# Shaping a nanobody against a bacterial DUF211 protein

Our target is a bacterial DUF211 domain-containing protein: MESVKRVVLDVLKPHQPNALEFSKAIAEVGNDYRVKLTVVEVDENTETLQIEIIGSSIDFEAVQATITSLGGSLHSIDEVEVLSEEDTE

Our starting binder is this nanobody: EVQLLESGGGEVQPGGSLRLSCAASGFPNNNYPASWYRQAPGKQREWVSTILGKGWMAYAESVKGRFTISRDNAKNTLYLQMSSLRAEDTAVYYCARHNRSSGVRSLDVGLVWGQGTLVTVKP

Here is the predicted structure of the unmutated complex.
């Protein structure tokens, strides 16, 4: 079974929610996600972010829906890491 | 087509309470995050609250402790319980959800929006 272990996203967000709330929301998508949010640029109305997500099986569709629901916009997927693993119960 | 329909707005005294509802139809899955936004006259639309599929909730600082977001998955309906209302809460309130497969785009962020419901808190 293949699973997505790591993604790096280029995201544009409004000033609210703040970076901490934005990061927490993304981390709450999974049970074991580690989220690193780097603010690359701050403009008058928006912030450009690089977001790294590490987890055992990242649900990208749910991450994207979360970003969109908070007013963010996913511009690109910059990095993706996928591994195959044994099934676990 | 996907649709969102807000209701429950109205006129209320300061300190009063209202419960907004947002009925969703045409969405393939009820587990996606859902949000409330609002727009006061002459202002930009602002984020109010979001609920994730697992039930995690976040609120704008201006409404923390006064507003509660919730969802009834069986009815595909989103709620916003508003209490301790103030004049600055006067706005058109919109629900929004991520547009996965529709060609319809919401303001700048890819959300599907309802038509809005007006909340007026008397001065």
């Amino acid at each position: 079974m293949e699973s997505v272990k790591r993604v790096v996203l280029d995201v544009l967000k409004p000033h609210q929610p703040n970076a901490l709330e934005f990061s927490k929301a993304i981390a709450e998508v999974g049970n074991d996600y580690r989220v690193k949010l780097t603010v690359v640029e701050v403009d008058e109305n928006t912030e450009t972010l690089q977001i790294e997500i590490i987890g055992s099986s990242i649900d990208f569709e749910a991450v994207q829906a979360t970003i969109t629901s908070l007013g963010g916009s996913l511009h690109s997927i910059d990095e993706v890491e996928v591994l195959s693993e044994e099934d676990t119960e | 087509e996907v649709q969102l329909l807000e209701s429950g707005g109205g006129e209320v005294q300061p300190g009063g309470s209202l419960r907004l509802s947002c009925a969703a139809s045409g969405f393939p899955n009820n587990n996606y995050p859902a949000s409330w936004y609002r727009q006061a006259p002459g202002k930009q639309r602002e984020w109010v609250s979001t609920i994730l599929g697992k039930g995690w909730m976040a609120y704008a600082e201006s409404v923390k402790g006064r507003f509660t977001i919730s969802r009834d998955n069986a009815k595909n309906t989103l709620y916003l319980q508003m209490s301790s209302l103030r004049a600055e809460d006067t706005a058109v309130y919109y629900c929004a959800r991520h547009n996965r497969s529709s060609g319809v785009r919401s303001l700048d962020v890819g959300l599907v929006w309802g038509q809005g419901t007006l909340v007026t808190v008397k001065p």

The site is mostly helical. One target helix presents E21, K24, A25 and E28. Another runs from around F60 to L70, with Q16, P17 and the strand from L74 to I77 also at the site. Every structure here is a computed model, and every binding outcome is a prediction rather than a measurement.

Residues are numbered sequentially along each chain, with no antibody scheme. Substitutions are always in the binder, and we compare each design with the incumbent, the best so far.

## 1. P33Y/S35N

Once P33Y/S35N is introduced, the predicted interaction weakens sharply. In the starting CDR1, P33 rests against target A65 and T66, while S35 hydrogen-bonds to the backbone of target S69. The variant cannot be placed reliably, so we have no new contacts to read. Both replacements are larger and may crowd the helix, but we cannot separate their effects. We keep the starting design.

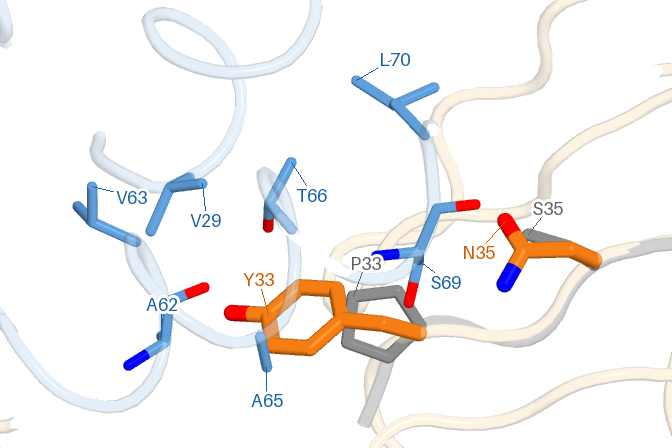
P33Y/S35N is overlaid on the starting pose near target A65, T66 and S69, with old side chains gray, new ones orange and target residues blue. Only one of the repeated predictions is pictured each time, with dashes for its possible hydrogen bonds; only those that persist from model to model count as bonds in the text.

## 2. A58L

The bottom line on A58L is much better predicted binding. Alanine at this CDR2 position only grazes target E21, whereas leucine lies against both E21 and target L70. Several other contacts shift, with binder W47 reaching target Q16, for example. The longer nonpolar side chain probably fills space that alanine leaves open. We carry A58L forward.

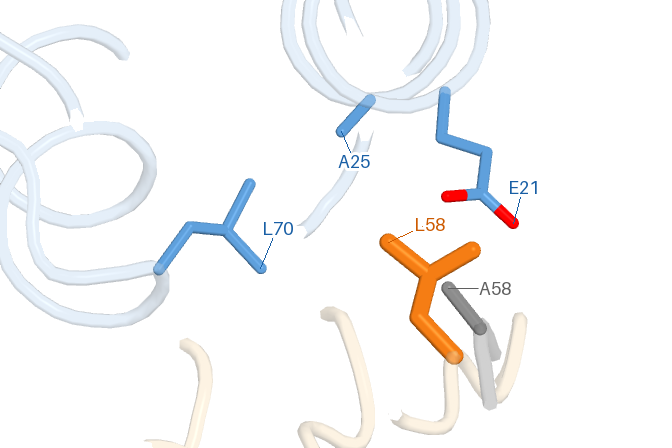
A58L is shown with target E21, A25 and L70.

## 3. R100A/L111E

With R100A/L111E, the modelled interaction suffers badly. In CDR3, R100 forms a salt bridge with target E61, which alanine hardly reaches. Binder E111 keeps leucine's contact with target T68 and adds a hydrogen bond. Removing a positive charge and adding a negative one plausibly suits this acidic target poorly, though either substitution could dominate. The incumbent stays.

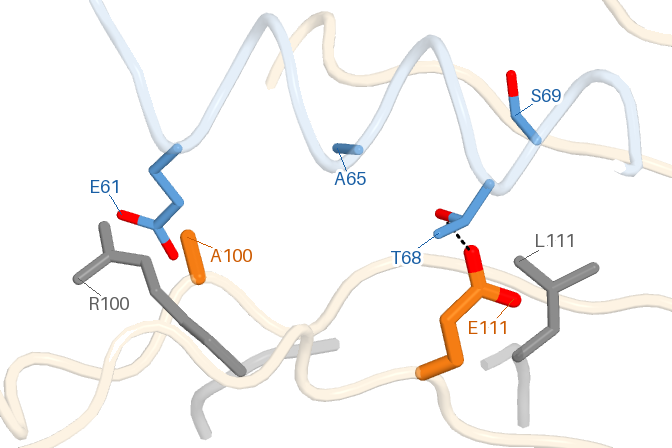
R100A/L111E appears beside target E61, A65, T68 and S69.

## 4. N30D/H98F

Following N30D/H98F, predicted binding is enhanced. Position 30 in CDR1 makes no lasting target contact before or after. In CDR3, histidine touches target A65 and hydrogen-bonds to T68; phenylalanine gives up that bond and spreads across target E61, Q64 and A65. Broader packing is a reasonable explanation, although N30D may contribute. Both substitutions join the incumbent.

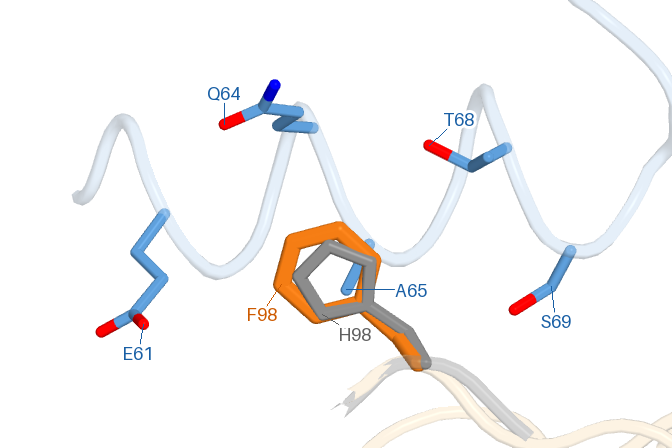
H98F is shown with target E61, Q64, A65 and T68.

## 5. R100S/L111E

Under R100S/L111E, expected affinity goes down steeply. Serine scarcely reaches target E61, where arginine had rested, and glutamate takes leucine's place against target T68. Binder F98 also shifts from target Q64 toward T68 and S69. As in design 3, the move toward negative charge may be costly, and we keep neither substitution.

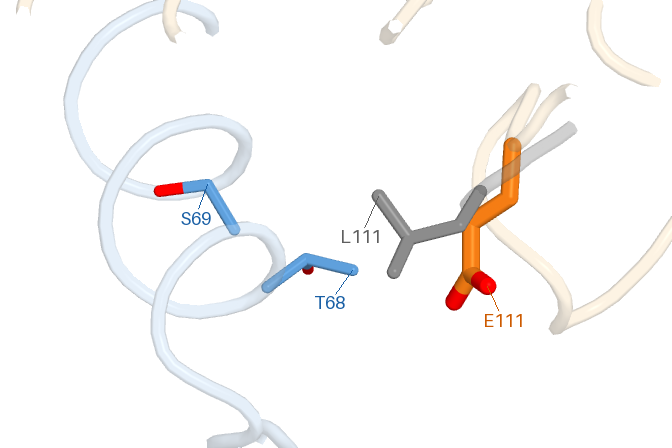
L111E appears beside target T68 and S69.

## 6. A34P/N99Y

Once A34P/N99Y is introduced, the computed interaction strengthens. Neither position holds a steady target contact in either form, so direct contacts do not explain the gain. Their neighbours do change: the backbone of binder P33 gains a hydrogen bond to target S69, and binder F98 adds packing against target T68. Perhaps the substitutions settle the loops into a better shape. We carry both forward.

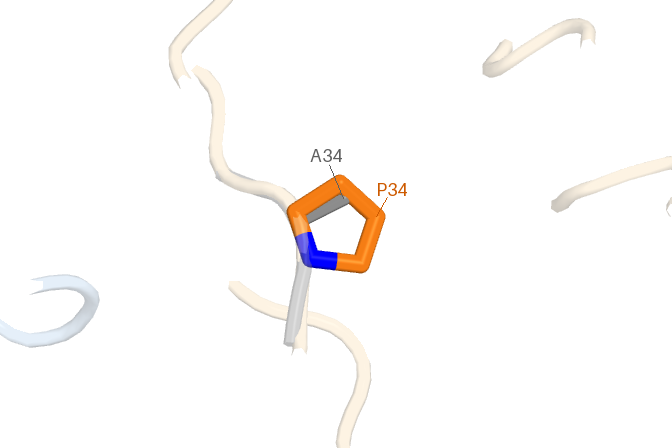
A34P is shown with no target residue close enough to draw.

## 7. F98N

For F98N, the bottom line is poorer predicted binding. Phenylalanine covers target E61, Q64, A65 and T68. Asparagine packs only against A65, while hydrogen-bonding to its backbone and to T68 and S69. Binder R100 also loses its bond to target Q64. The new polar contacts apparently cannot repay the loss of a broad aromatic surface, so F98 stays.

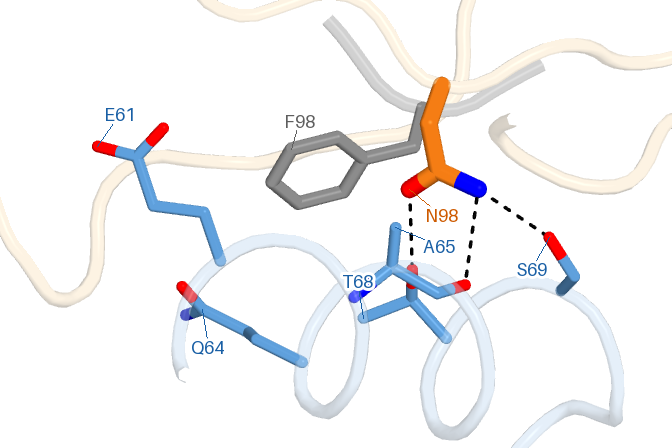
F98N is shown with target E61, Q64, A65, T68 and S69.

## 8. L111Q

The modelled interaction between the target and the L111Q variant suffers. Glutamine still lies against target T68 and adds a hydrogen bond to its backbone, but binder P33 loses its backbone bond to target S69. Here position 111 changes alone, without adding charge. We can infer that a nonpolar side chain suits it, perhaps because burying an amide means stripping away water. We retain leucine.

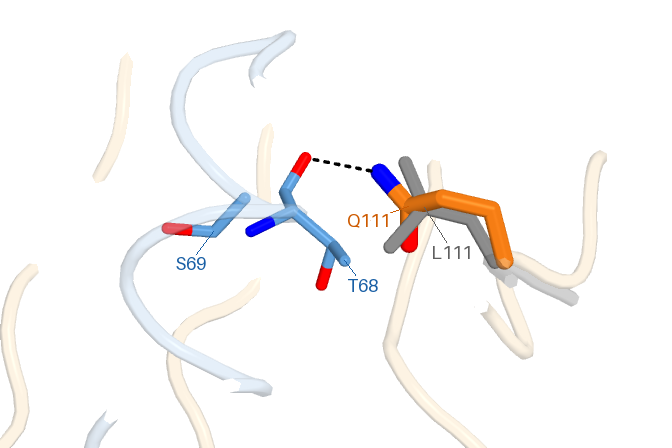
L111Q appears beside target T68 and S69.

## 9. F98I/R100G

Following F98I/R100G, predicted binding is reduced. Isoleucine keeps target A65 and T68 but misses E61 and Q64. Glycine removes arginine's salt bridge to target E61 and its hydrogen bond to Q64. Both substitutions withdraw from the same end of the helix, so either could explain the loss. The incumbent stands.

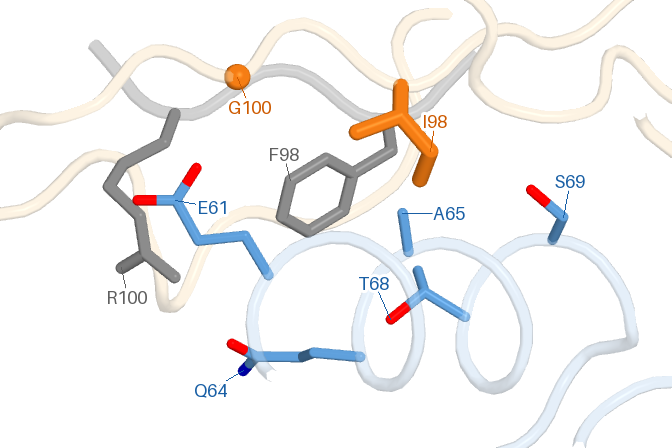
F98I/R100G is shown with target E61, Q64, A65 and T68.

## 10. W56Y/L111D

Under W56Y/L111D, expected affinity drops a long way. Tryptophan in CDR2 spans target K24, A25 and E28, while the smaller tyrosine keeps only E28. Aspartate, short and charged, loses leucine's hold on target T68. Packing thins on both helices, and this pair cannot tell us which loss matters more. Neither substitution is kept.

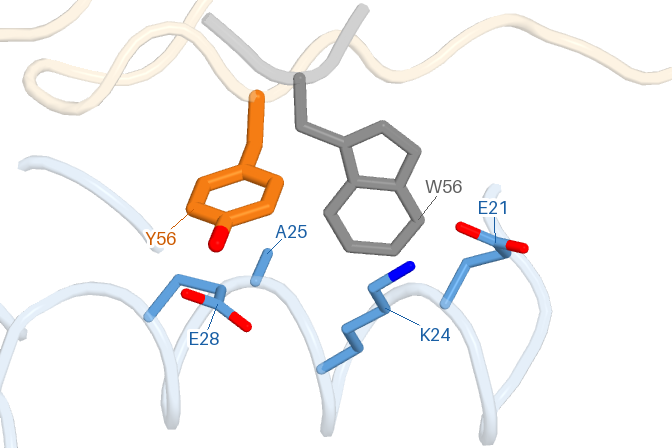
W56Y appears with target E21, K24, A25 and E28.

## 11. S35I/R100H

Once S35I/R100H is introduced, the predicted interaction weakens greatly. Isoleucine touches target S69 but lacks serine's hydroxyl for bonding to its backbone, and binder Y37 loses its bond there too. Histidine contacts and hydrogen-bonds to target E61, without arginine's salt bridge or bond to Q64. Disruption at either polar anchor could be responsible, and we keep the incumbent.

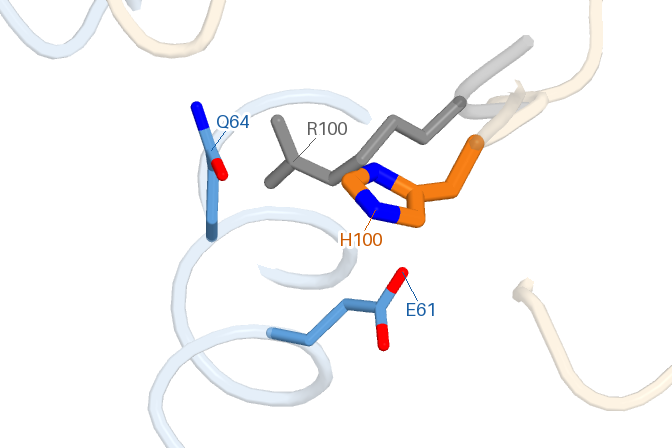
R100H is shown beside target E61 and Q64.

## 12. P33I/L111E

The bottom line on P33I/L111E is much poorer computed binding. Isoleucine touches target A65, T66 and S69, but the backbone hydrogen bond that P33 makes to S69 is gone. Glutamate only brushes target T68, and binder Y32 lets go of target E61 and A62. CDR1 may be displaced, although L111E is also a suspect. We take neither forward.

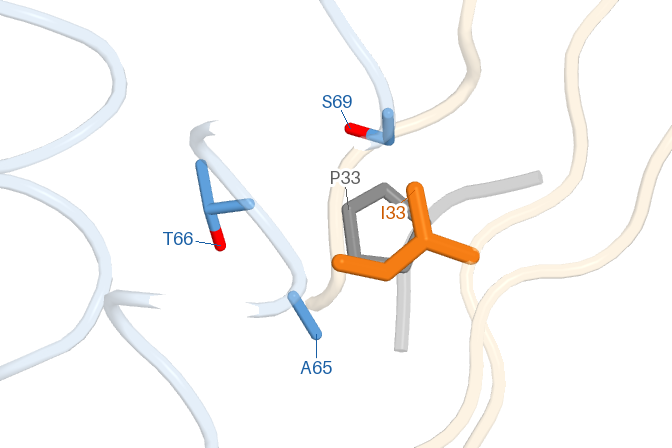
P33I appears with target A65, T66 and S69.

## 13. P33G/G110T

With P33G/G110T, the modelled interaction suffers heavily. Glycine preserves the backbone bond to target S69 but loses proline's packing against T66 and S69. Binder position 110 only skims target T68 in either form. Lost packing and a looser CDR1 are plausible causes, though threonine could also disturb CDR3. The incumbent remains.

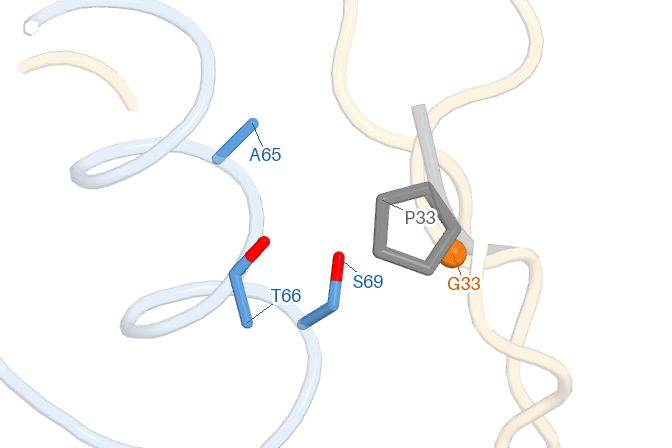
P33G is shown with target A65, T66 and S69.

## 14. Y32K/L107N

Following Y32K/L107N, predicted binding is reduced. Lysine keeps tyrosine's packing against target E61, A62 and A65, and replaces its hydrogen bond to E61 with a salt bridge. In CDR3, asparagine abandons leucine's contacts with target L74, S76 and I77. Losing that largely hydrophobic strand patch looks costly, but its effect is not isolated. We keep both original residues.

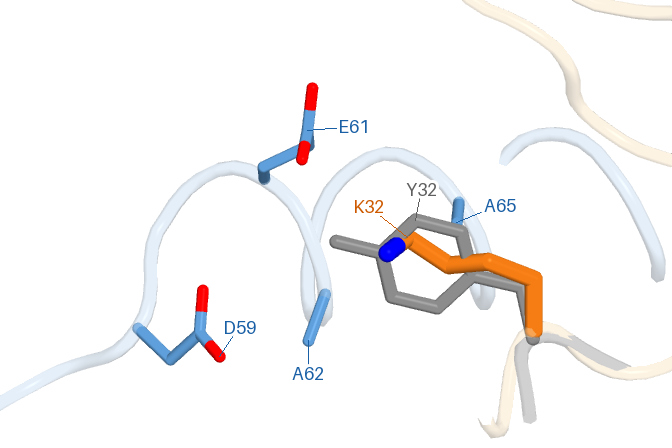
Y32K appears beside target D59, E61, A62 and A65.

## 15. L58I

Under L58I, expected affinity holds roughly steady. Isoleucine rests against target E21 as leucine does, although binder T50 loses its hydrogen bond to the backbone of target S69. Together with design 2, this suggests that nonpolar bulk matters more here than exact branching. With no clear gain, L58 stays.

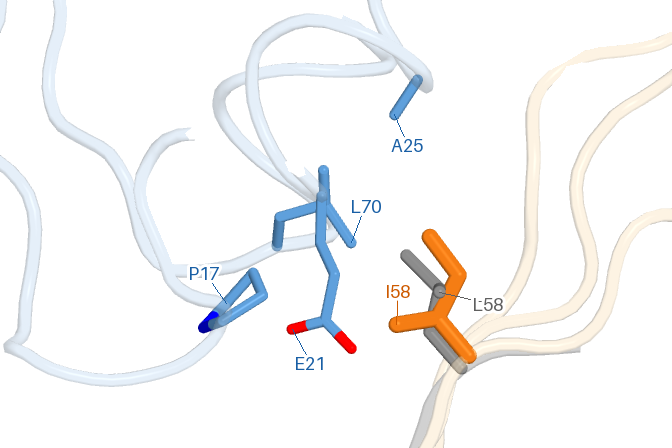
L58I is shown with target P17, E21, A25 and L70.

## 16. W56G/L107F

Once W56G/L107F is introduced, the predicted interaction persists largely unaltered. Glycine gives up tryptophan's packing across target K24, A25 and E28, leaving only a faint touch on E28. Phenylalanine covers the same strand residues as leucine, target L74, S76 and I77. Either W56 matters less than its footprint suggests, or F107 compensates for its removal. The incumbent is unchanged.

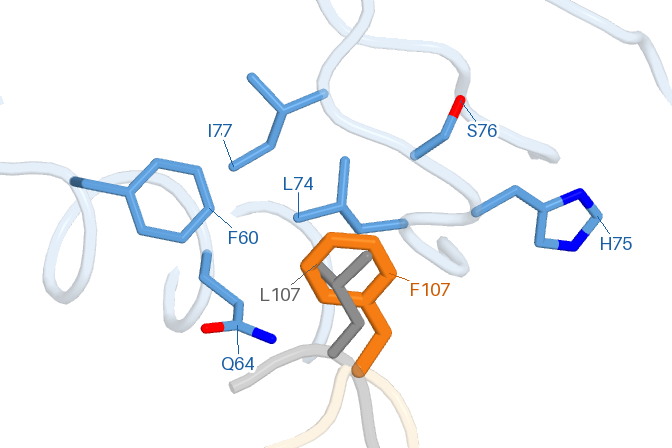
L107F appears with target F60, Q64, L74, S76 and I77.

## 17. S35L/F98M

For S35L/F98M, the bottom line is far poorer predicted binding. The substitutions remove the hydroxyl that bonds to the backbone of target S69 and the ring that lies along the helix. No dependable arrangement of the complex emerges, so the new contacts are unknown. Crowding at binder position 35 would fit designs 1 and 11, though each includes another substitution. We keep S35 and F98.

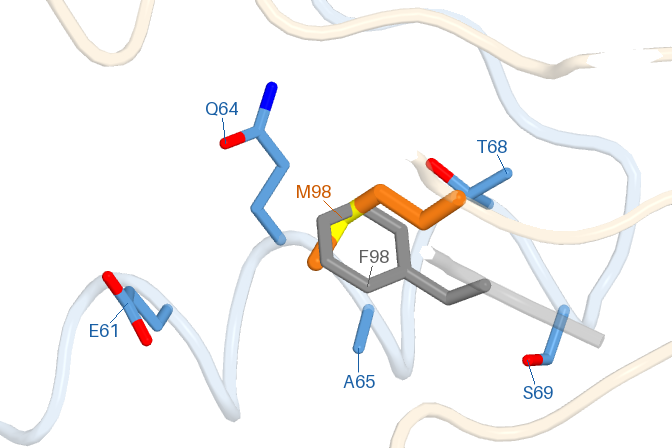
F98M is shown with target E61, Q64, A65 and T68.

## 18. P33N

The modelled interaction between the target and the P33N variant suffers severely. Asparagine retains the packing and backbone bond at target S69, and trades packing against T66 for a hydrogen bond. That modest change hardly explains so large a loss. Proline's compact, rigid ring may help shape CDR1, which would fit the tyrosine, isoleucine and glycine variants too. P33 stays.

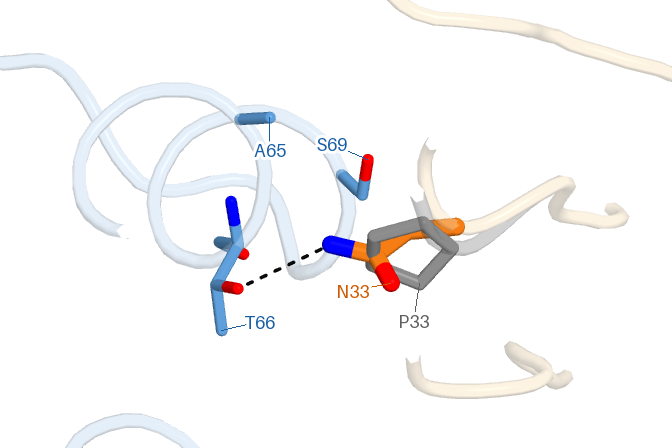
P33N appears beside target A65, T66 and S69.

## 19. T50F

Following T50F, predicted binding is sharply reduced. Threonine in CDR2 hydrogen-bonds to the backbone of target S69 and touches L70. Phenylalanine loses the bond while contacting target A25, T66, S69 and L70. Meanwhile, binder P33 loses packing against target S69, and binder L52 leaves target A25. The ring probably intrudes on its neighbours' space, so we retain threonine.

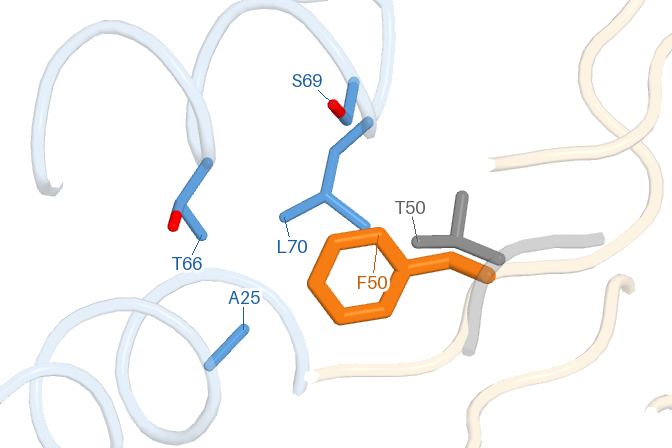
T50F is shown with target A25, T66, S69 and L70.

## What this target wants

The best design is design 6, which carries N30D/A34P/A58L/H98F/N99Y and is predicted to bind far better than the start, with a confidently modelled interface.

Here is its sequence: EVQLLESGGGEVQPGGSLRLSCAASGFPNDNYPPSWYRQAPGKQREWVSTILGKGWMLYAESVKGRFTISRDNAKNTLYLQMSSLRAEDTAVYYCARFYRSSGVRSLDVGLVWGQGTLVTVKP

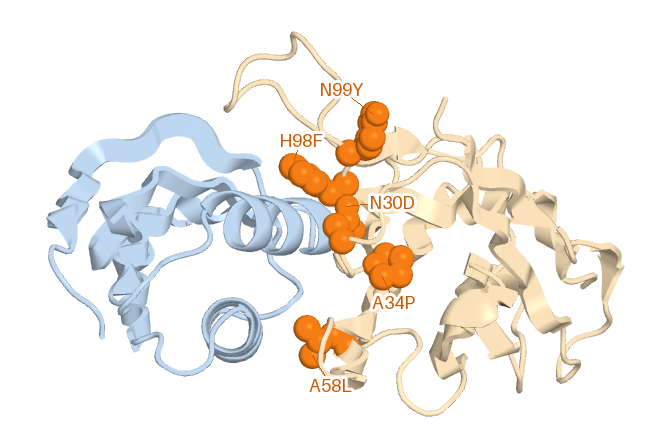
The whole final complex shows the target in pale blue and the binder in pale orange, with side chains that differ from the start as orange spheres.

The predictions favor a close fit around target S69, with proline at binder position 33 and small hydroxyl residues at 35 and 50, joined by binder Y37 in bonding to the target backbone. Around that centre, they favor phenylalanine at binder 98 along the helix, leucine at 111 against target T68, and leucine or isoleucine at 58 beside target E21.

Less directly, paired substitutions support arginine at binder 100 facing target E61 and a sizeable hydrophobic residue at 107 on the strand. Binder D30, P34 and Y99 arrive in improved designs without steady contacts of their own, and the need for W56 remains unsettled.

The predictions disfavor bulk at binder 35 or 50, replacing P33, and polar or acidic residues at 111. At positions 33, 98 and 111, a polar replacement gains hydrogen bonding and still lowers predicted affinity, so the models favor keeping the nonpolar side chains that fit there.